The target is a CUB domain from human CUB and sushi domain-containing protein 3: CLSNFTAPMGTVLSPDYPEGYGNNLNCIWTIISDPGSRIHLSFNDFDLESQFDFLAVKDGDSPESPILGTFTGAEVPSHLTSNSHILRLEFQADHSMSGRGFNITYNTF

The starting binder is a 122-residue nanobody, numbered sequentially along its chain: QVQLVESGGGSVQPGGSLRLSCVVSGYTYIRVLTGWFRQVPGKGLEWVSGIRGDTDRTYYADSVKGRFTISQDNAKNTVYLQMNSLKPEDTAMYYCAAPLVDLSTGEPYDYWGKGTQVTVSS

Modelled complex:
């Protein structure tokens, strides 16, 4: 899955949340706000197969953008704030067991 | 302590109208963006509309454009959502939300109301 989010507030859900995401996923979500704004993420729920499935949050629109965090397992991450007006979320799930997924709210400011 | 309190929900027939209110109170904050989300039981939250406190710029999800109008009265710290031409799929719990910036730390915090139910059924 591949999506751009341009709304100033919104939600990012893993596929089939909360019933469980599938295997062999490579999802990229890009949150794009107005230049000069920043983006705040809150994690409402988070449950990935530990050490097999990962969510990376990057500050910018490129795979080479600085990583703000890489998350796995069932511990809900702390909230994050971008330095730029673009956040890139990369979700990778392999052919192992899957978890419930995640429910993320974002706001711009 | 910051509070967001929604009101104005209720039951209407398809094609009807409702006006939701969100009163924001607290001692110290800067309100940048206030918005509405909605949730059908068993589904994820869906963003509906937002308004910037400083510019009055408004934003709408595609599913509600042309039917919903967001506005604010900053003297009363109140944000309104006028919902017209309501459809059964608009049935949900509607939440007011705002990221407020703590003046002492500069950190944003997300504040949410308790929600107000909107039901559209024939």
């Amino acid at each position: 899955c591949l999506s751009n989010f341009t709304a100033p507030m919104g939600t990012v859900l893993s596929p089939d949340y909360p019933e469980g995401y599938g295997n062999n996923l490579n999802c990229i979500w890009t949150i794009i706000s107005d230049p000069g704004s920043r983006i705040h993420l809150s994690f409402n729920d988070f449950d990935l197969e530990s050490q097999f499935d990962f969510l990376a949050v990057k500050d910018g629109d490129s795979p080479e953008s600085p990583i703000l965090g890489t998350f796995t397992g069932a511990e809900v991450p702390s909230h994050l704030t971008s330095n730029s007006h673009i956040l890139r979320l990369e979700f990778q799930a392999d052919h192992s067991m899957s978890g419930r997924g995640f429910n993320i709210t974002y706001n711009t400011f | 302590q910051v509070q967001l309190v929604e009101s104005g929900g209720g039951s209407v027939q398809p094609g009807g109208s409702l006006r939701l209110s969100c009163v924001v109170s607290g001692y110290t904050y800067i309100r940048v963006l206030t918005g509405w989300f909605r949730q059908v039981p068993g589904k994820g939250l869906e963003w509906v509309s937002g308004i910037r406190g400083d510019t009055d710029r408004t934003y709408y999800a595609d599913s509600v454009k042309g039917r919903f109008t967001i506005s604010q009265d900053n003297a009363k710290n109140t944000v309104y959502l006028q919902m017209n031409s309501l459809k059964p799929e608009d049935t949900a719990m509607y939440y007011c939300a705002a990221p407020l910036v703590d003046l002492s730390t500069g950190e944003p915090y997300d504040y949410w109301g308790k929600g107000t139910q909107v039901t559209v059924s024939s």

The site is mostly β-strand, with a loop at its edge. The target's Ala7 through Thr11 meet the nanobody's Leu33, Phe37, Trp47 and Tyr59, while the target's His40, Ser42, Asn107 and Phe109 face CDR3. Between these patches, the target's Thr105 touches framework residues Phe37 and Trp112. Nothing here has been assayed, so every structure and every effect on binding is a model's prediction. Each trial mutates only the nanobody and is compared with the parent sequence, the best design up to that point.

The first trial puts threonine in place of Pro108 and tyrosine in place of Asp110, both in CDR3. The proline lies against the target's His40 and Phe109, and the aspartate hydrogen-bonds to its His40, Ser42 and Asn107. The predicted story with this variant is that it binds worse. The model cannot place it with confidence, so there are no new contacts to interpret, and the parent stays.

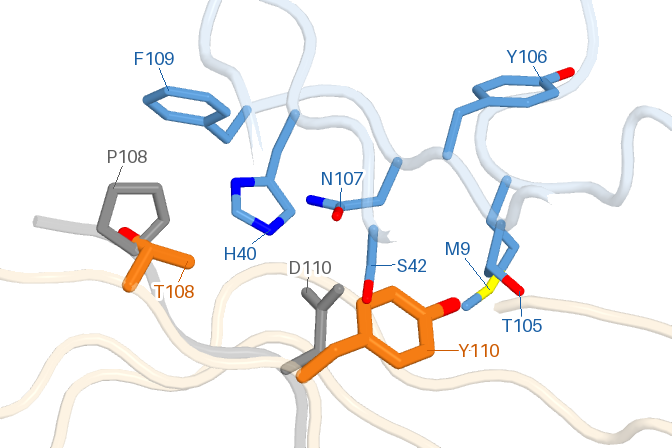
Thr108 and Tyr110 near the target's His40, Ser42, Asn107 and Phe109, with old side chains gray, new ones orange and target residues blue. Throughout, dashed lines are the polar contacts of just the one model drawn; the description keeps to bonds found in a majority of the models.

The same positions now take valine in place of Pro108 and leucine in place of Asp110, again removing the ring and the hydrogen-bonding carboxylate. The change is predicted to help binding. Val108 packs against the target's His40, Thr81 and Phe109 and makes backbone hydrogen bonds with His40 and His79, while Leu110 rests on the target's Thr105. Added nonpolar contact may outweigh the aspartate's lost bonds, though neither mutation can be credited separately. Both are carried forward.

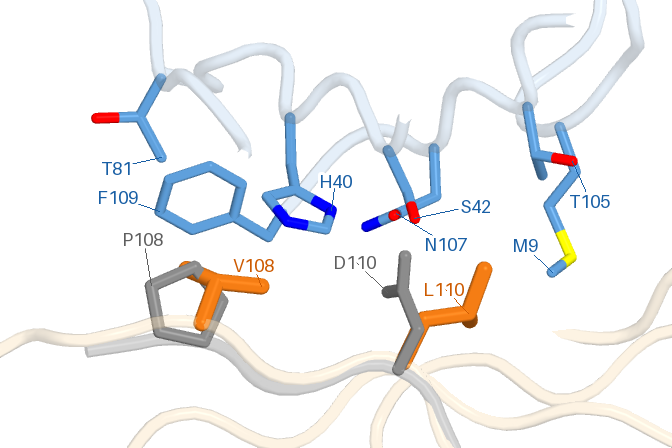
Valine at 108 and leucine at 110, with the target's His40, Thr81, Thr105 and Phe109.

Next comes proline in place of Val101, a CDR3 residue that only grazes the target's Phe109 in this parent. The variant is predicted to show weaker binding than the parent sequence. Pro101 finds no lasting contact, and the binder's Val108 loses both its bond to the target's His79 and its packing on Thr81. Proline restricts the backbone, so it may be reshaping the loop several residues away. We keep the valine.

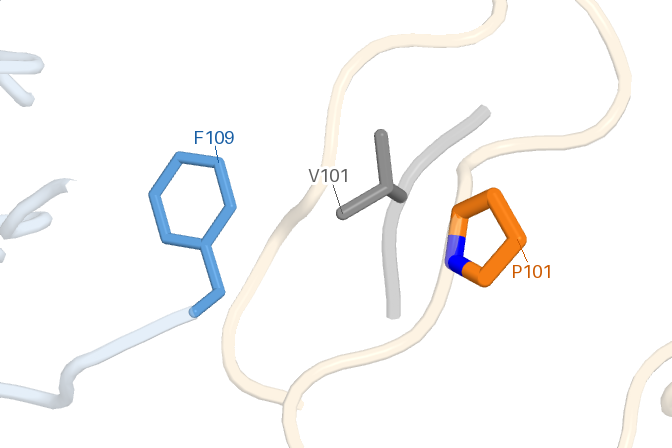
Proline at 101 and the target's Phe109.

In CDR2, we have threonine in place of Arg57 and phenylalanine in place of Tyr59. The arginine just brushes the target's Asp34, and the tyrosine ring sits on its Pro8. The computed outcome for binding is essentially no change. Thr57 has no steady partner, and Phe59 keeps the Pro8 contact, suggesting that the ring does the work and its hydroxyl is dispensable. Neither mutation is adopted.

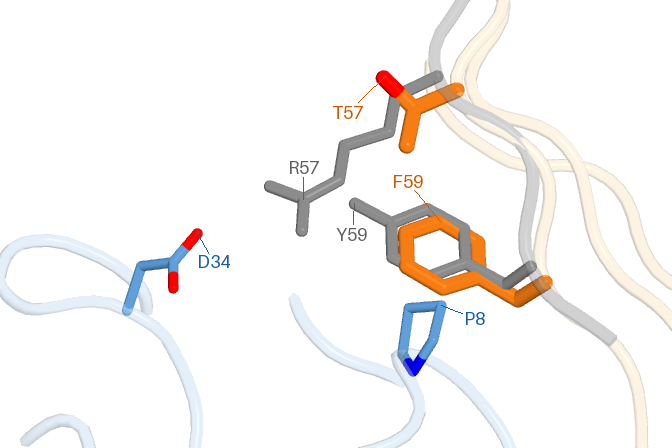
Threonine at 57 and phenylalanine at 59, with the target's Pro8 and Asp34.

Back in CDR3, phenylalanine goes in place of Pro99, which touches the target's Asn107, and proline in place of Val108, which has the contacts around the target's His40, His79, Thr81 and Phe109. The model's call on binding is strongly favorable. Phe99 spans the target's His40, Asn107 and Phe109, while the restored Pro108 packs on His40 and Phe109 without the valine's hydrogen bonds. An aromatic ring plausibly covers this flat, ring-bearing patch better than proline can, although the gain belongs to the pair. The parent now has Phe99, Pro108 and Leu110.

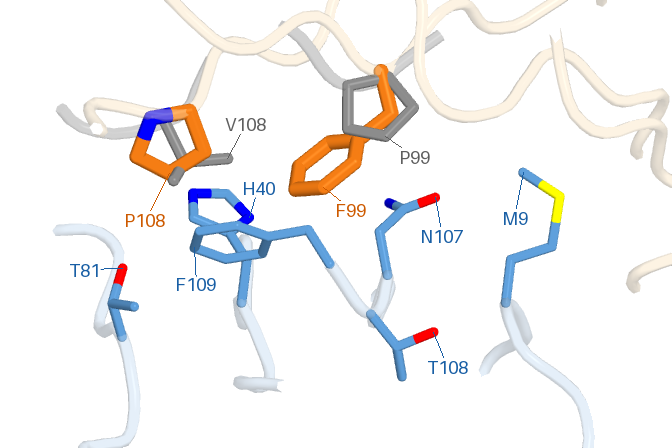
Phenylalanine at 99 and proline at 108, with the target's His40, Thr81, Asn107 and Phe109.

The following trial has serine in place of Thr34, a CDR1 residue in slight contact with the target's Met9, and tyrosine in place of Phe99, the ring across the target's His40, Asn107 and Phe109. Predicted affinity sinks far below the parent's. No reliable pose emerges to show why such small changes, a methyl removed and a hydroxyl added, should cost so much. Both are dropped.

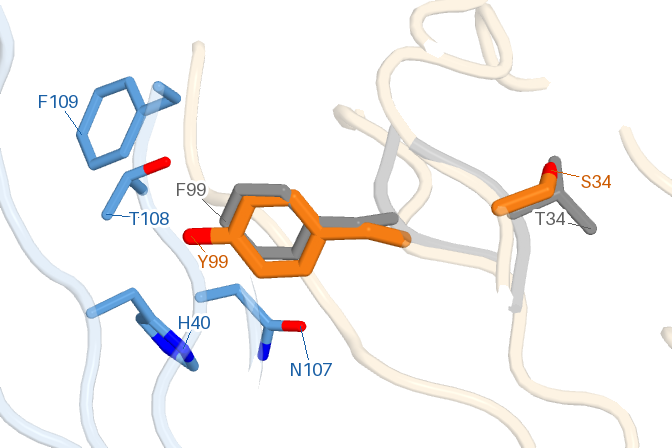
Tyrosine at 99 and serine at 34, with the target's His40, Asn107, Thr108 and Phe109.

Tyrosine in place of Phe99 is then paired with threonine in place of Pro108, altering two residues that share the target's His40 and Phe109. Here the prediction is that the variant binds much worse. Tyr99 keeps the phenylalanine's partners, but the binder's Thr108 disengages and Val101 leaves the target's Phe109. Elsewhere Trp47 reaches the target's Pro8, and Arg52 hydrogen-bonds to the target's own Thr108. Those additions apparently cannot make up for looser CDR3 packing, and the parent stands.

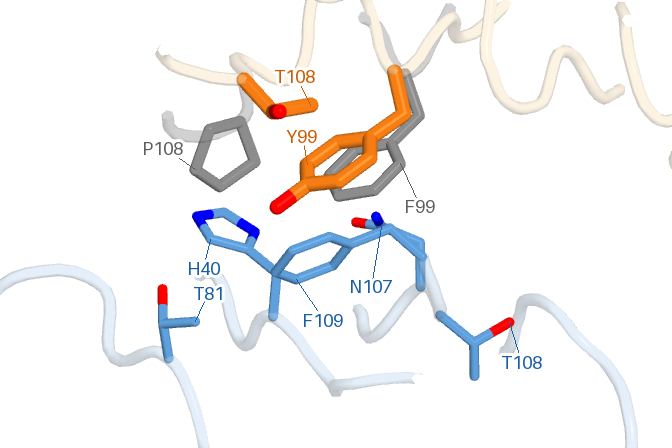
Tyrosine at 99 and threonine at 108, with the target's His40, Thr81, Asn107 and Phe109.

Now take glutamine in place of Leu33, which lies on the target's Pro8 and Met9 from CDR1, with tyrosine in place of Pro108, which meets the target's His40 and Phe109. This change is expected to hurt binding. Gln33 retains Met9 and hydrogen-bonds to the target's Asn107 and Pro8 backbone, and Arg52 bonds to the backbone of the target's Thr108. However, Tyr108 touches only Phe109, and Val101 comes off that ring. Since polar groups must give up water to pair, the new bonds may repay little of the lost packing. Neither mutation is kept.

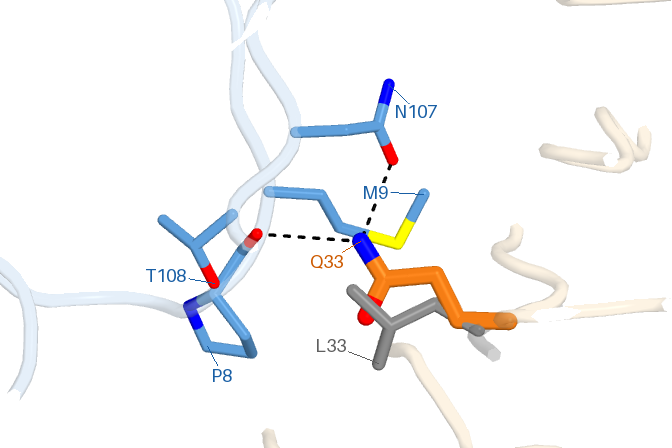
Glutamine at 33 with the target's Pro8, Met9 and Asn107.

Another trial combines tyrosine in place of Phe99, on the target's His40, Asn107 and Phe109, with lysine in place of Gly106, a CDR3 residue at the fringe of that Phe109. The variant is expected to show far weaker binding than the parent. The pose is too uncertain to read. Losing glycine's flexibility could strain the loop, or the added hydroxyl could be unwelcome, but the two cannot be separated. The parent is unchanged.

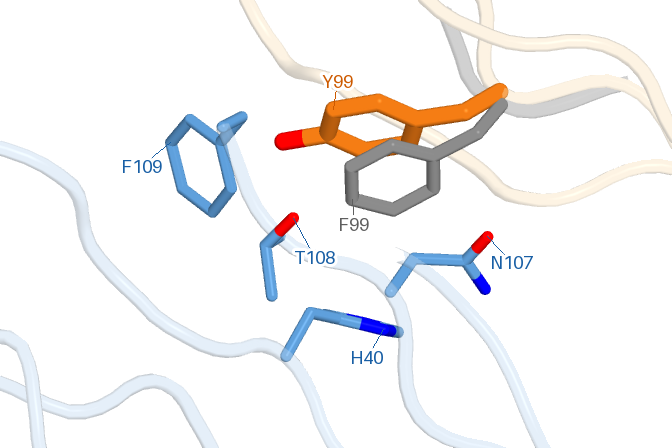
Tyrosine at 99, laid onto the earlier design's pose, with the target's His40, Asn107 and Phe109.

Leucine in place of Tyr59 and isoleucine in place of Pro108 alter opposite sides of the interface, at the target's Pro8 and at its His40 and Phe109, respectively. The modelled outcome is a steep decline in binding, with no trustworthy placement of the nanobody. Both replacements are hydrophobic, so shape may matter as well as greasiness at one or both positions. We retain the original rings.

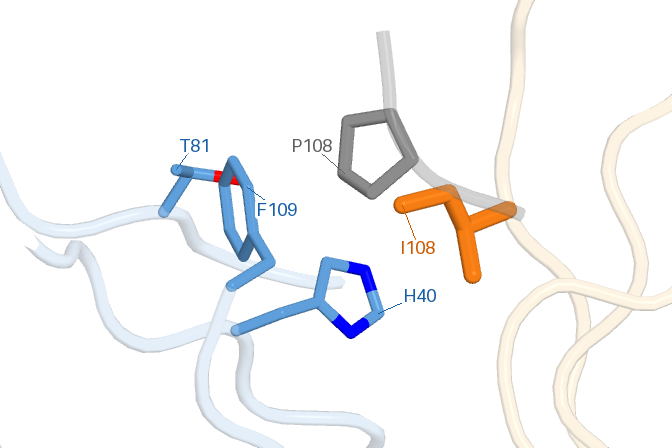
Isoleucine at 108 with the target's His40, Thr81 and Phe109.

Then comes isoleucine in place of Tyr59, the partner of the target's Pro8, with tyrosine in place of Leu110, which by now only skims the target's Ser42, Thr105 and Asn107. The computed verdict on binding is strongly unfavorable. Without a dependable pose, I can only note that tyrosine at 110 also accompanied a loss in the first trial and may be too bulky there. This pair is set aside.

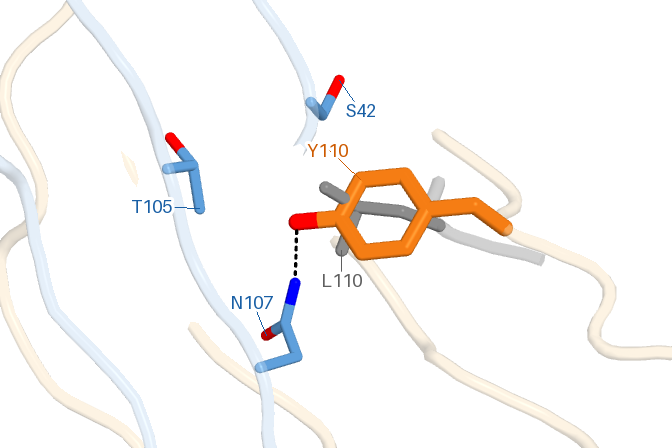
Tyrosine at 110 with the target's Ser42, Thr105 and Asn107.

With asparagine in place of Tyr59 and arginine in place of Phe99, polar side chains replace the rings on the target's Pro8 and on its His40, Asn107 and Phe109. This variant's computed affinity falls well below the parent's. The model settles on no convincing arrangement. Losing two aromatic contacts is a plausible cause, especially as none of Phe99's partners offers arginine a negative charge. The parent remains.

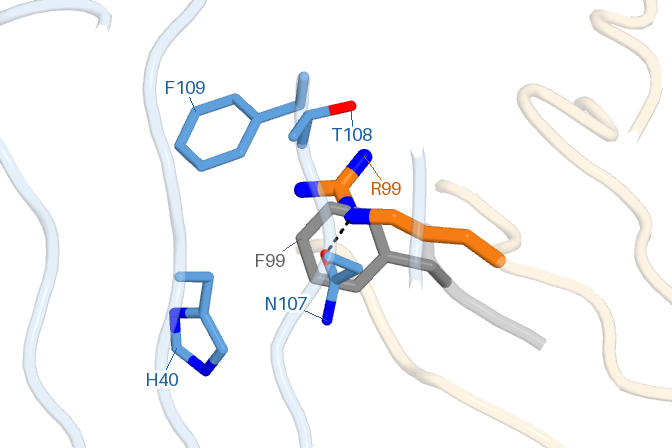
Arginine at 99 with the target's His40, Asn107 and Phe109.

The next pair is serine in place of Leu33, which covers the target's Pro8 and Met9, and leucine in place of Gly50, a CDR2 residue that barely reaches that methionine. The upshot is a variant predicted to bind far worse, with no well-defined pose. Serine could leave Met9 underpacked, while leucine might crowd the space that glycine leaves open. Both mutations are discarded.

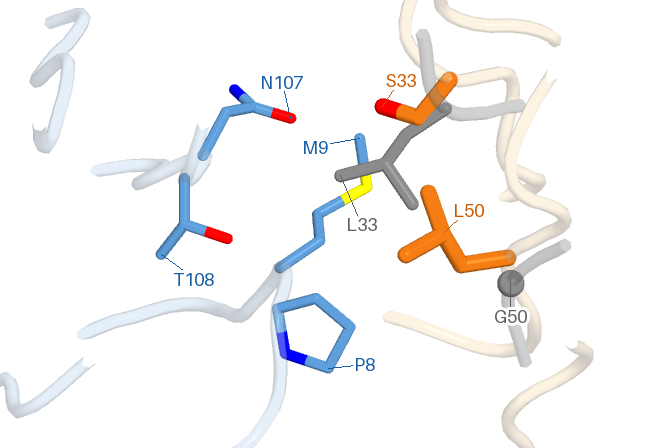
Serine at 33 and leucine at 50, with the target's Pro8 and Met9.

Serine in place of Phe99 is tried alone, removing the ring from the target's His40, Asn107 and Phe109. The change is predicted to hurt binding badly. Ser99 touches and hydrogen-bonds to Asn107 but reaches neither aromatic neighbor. The binder gains contacts from Val32 to the target's Phe109 and Trp47 to its Pro8, plus a salt bridge from Arg57 to its Asp34, evidently without compensating. This single mutation gives direct support to the value of Phe99, which stays.

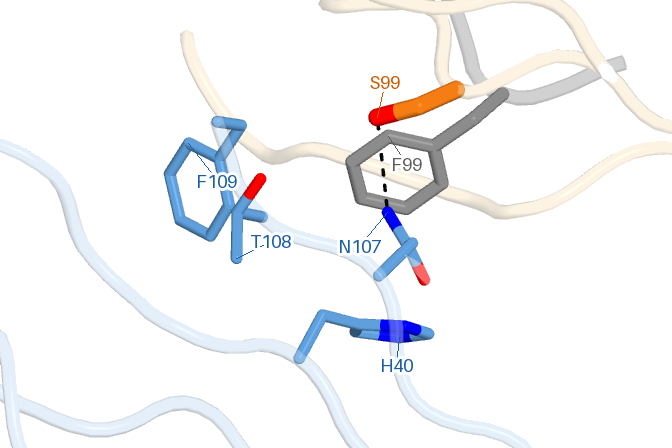
Serine at 99 with the target's His40, Asn107 and Phe109.

At the base of CDR3, methionine goes in place of Ala97, which has no steady contact with the target. This variant is predicted to show much stronger binding than the parent sequence. Met97 only lightly touches the target's Met9 and Asn107, and framework Leu45 gains a backbone hydrogen bond to the target's Asn103. Such modest contacts do not fully explain the size of the gain. The flexible side chain may fill a gap and help seat the framework against the sheet. Met97 joins the parent.

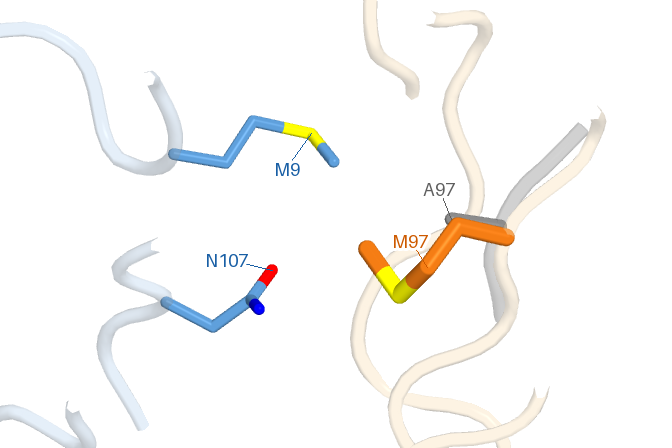
Methionine at 97 with the target's Met9 and Asn107.

On this background we have methionine in place of Leu33, now touching the target's Pro8, Met9 and Asn107, and serine in place of Phe99, on its His40, Asn107 and Phe109. The predicted result is a large decline in binding. Met33 keeps Pro8 and Met9, while Ser99 has only a hydrogen bond to Asn107. The binder's Phe37, Trp47 and Arg57 pick up the target's Gly10, Pro8 and Asp34, respectively, but backbone bonds from Leu45 to Asn103 and Trp47 to the target's Thr11 disappear. Serine's earlier showing suggests it could account for much of the loss. Neither mutation is retained.

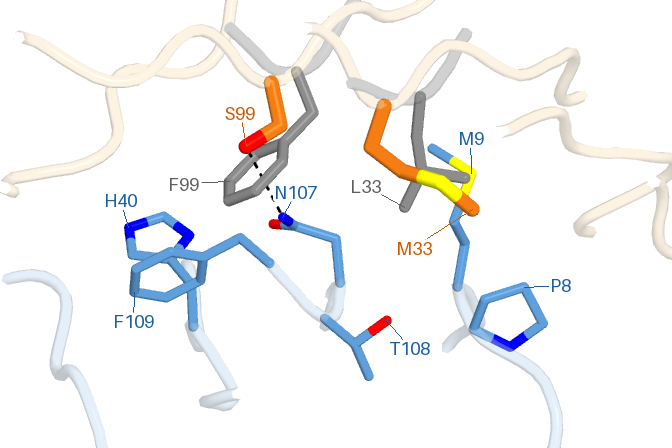
Methionine at 33 and serine at 99, with the target's Pro8, Met9, His40, Asn107 and Phe109.

Tyrosine in place of Phe99 and tyrosine in place of Val101 change two residues that pack on the target's Phe109, the former also on His40 and Asn107. The model judges the effect on binding strongly unfavorable. Tyr99 keeps those partners, but Tyr101 scarcely reaches Phe109 and the binder's Pro108 loses it. The backbone bonds at Leu45 and Trp47 go too, despite new contacts from Phe37 to the target's Gly10 and Arg52 to its Thr108. Extra bulk may be shifting the loop and the framework together, and the parent stays.

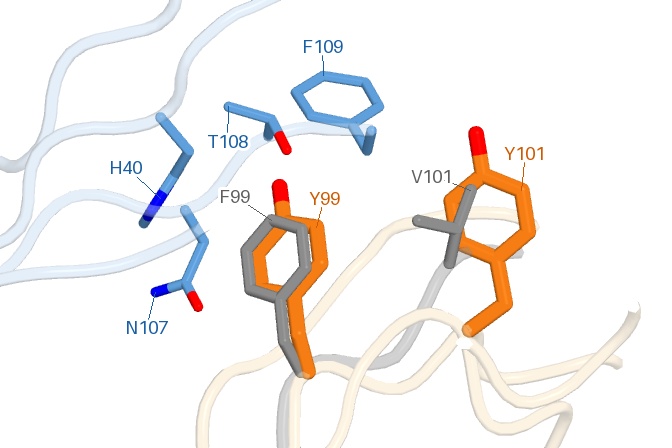
Tyrosines at 99 and 101, with the target's His40, Asn107 and Phe109.

The best design overall has methionine in place of Ala97, phenylalanine in place of Pro99 and leucine in place of Asp110. Its interface is confidently modelled, and it is predicted to bind far better than the starting nanobody: QVQLVESGGGSVQPGGSLRLSCVVSGYTYIRVLTGWFRQVPGKGLEWVSGIRGDTDRTYYADSVKGRFTISQDNAKNTVYLQMNSLKPEDTAMYYCMAFLVDLSTGEPYLYWGKGTQVTVSS

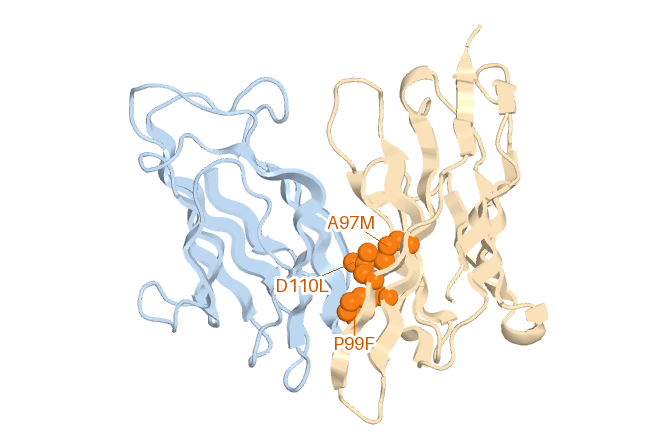
The final complex, with the target pale blue, the binder pale orange and side chains that differ from the start as orange spheres.

For this target, the predictions favor close nonpolar packing on two neighboring patches. The target's His40, Asn107 and Phe109 are best served by phenylalanine at binder position 99, supported by compact Val101 and Pro108. Around the target's Ala7 through Thr11, the favored binder keeps Leu33, Phe37 and Trp47, with an aromatic ring at 59 over Pro8, where phenylalanine appears as good as tyrosine. Between the patches, it has methionine at 97, leucine at 110 and Trp112 on the target's Thr105, while Leu45 and Trp47 make backbone hydrogen bonds to the target's Asn103 and Thr11.

The predictions argue most directly against serine at 99 and proline at 101. They also discourage tyrosine or arginine at 99, tyrosine at 101 or 110, polar residues at 33 and nonaromatic ones at 59, although these appear only alongside other mutations. Above all, new side-chain hydrogen bonds and salt bridges seem a poor exchange for CDR3's packing around the target's His40 and Phe109.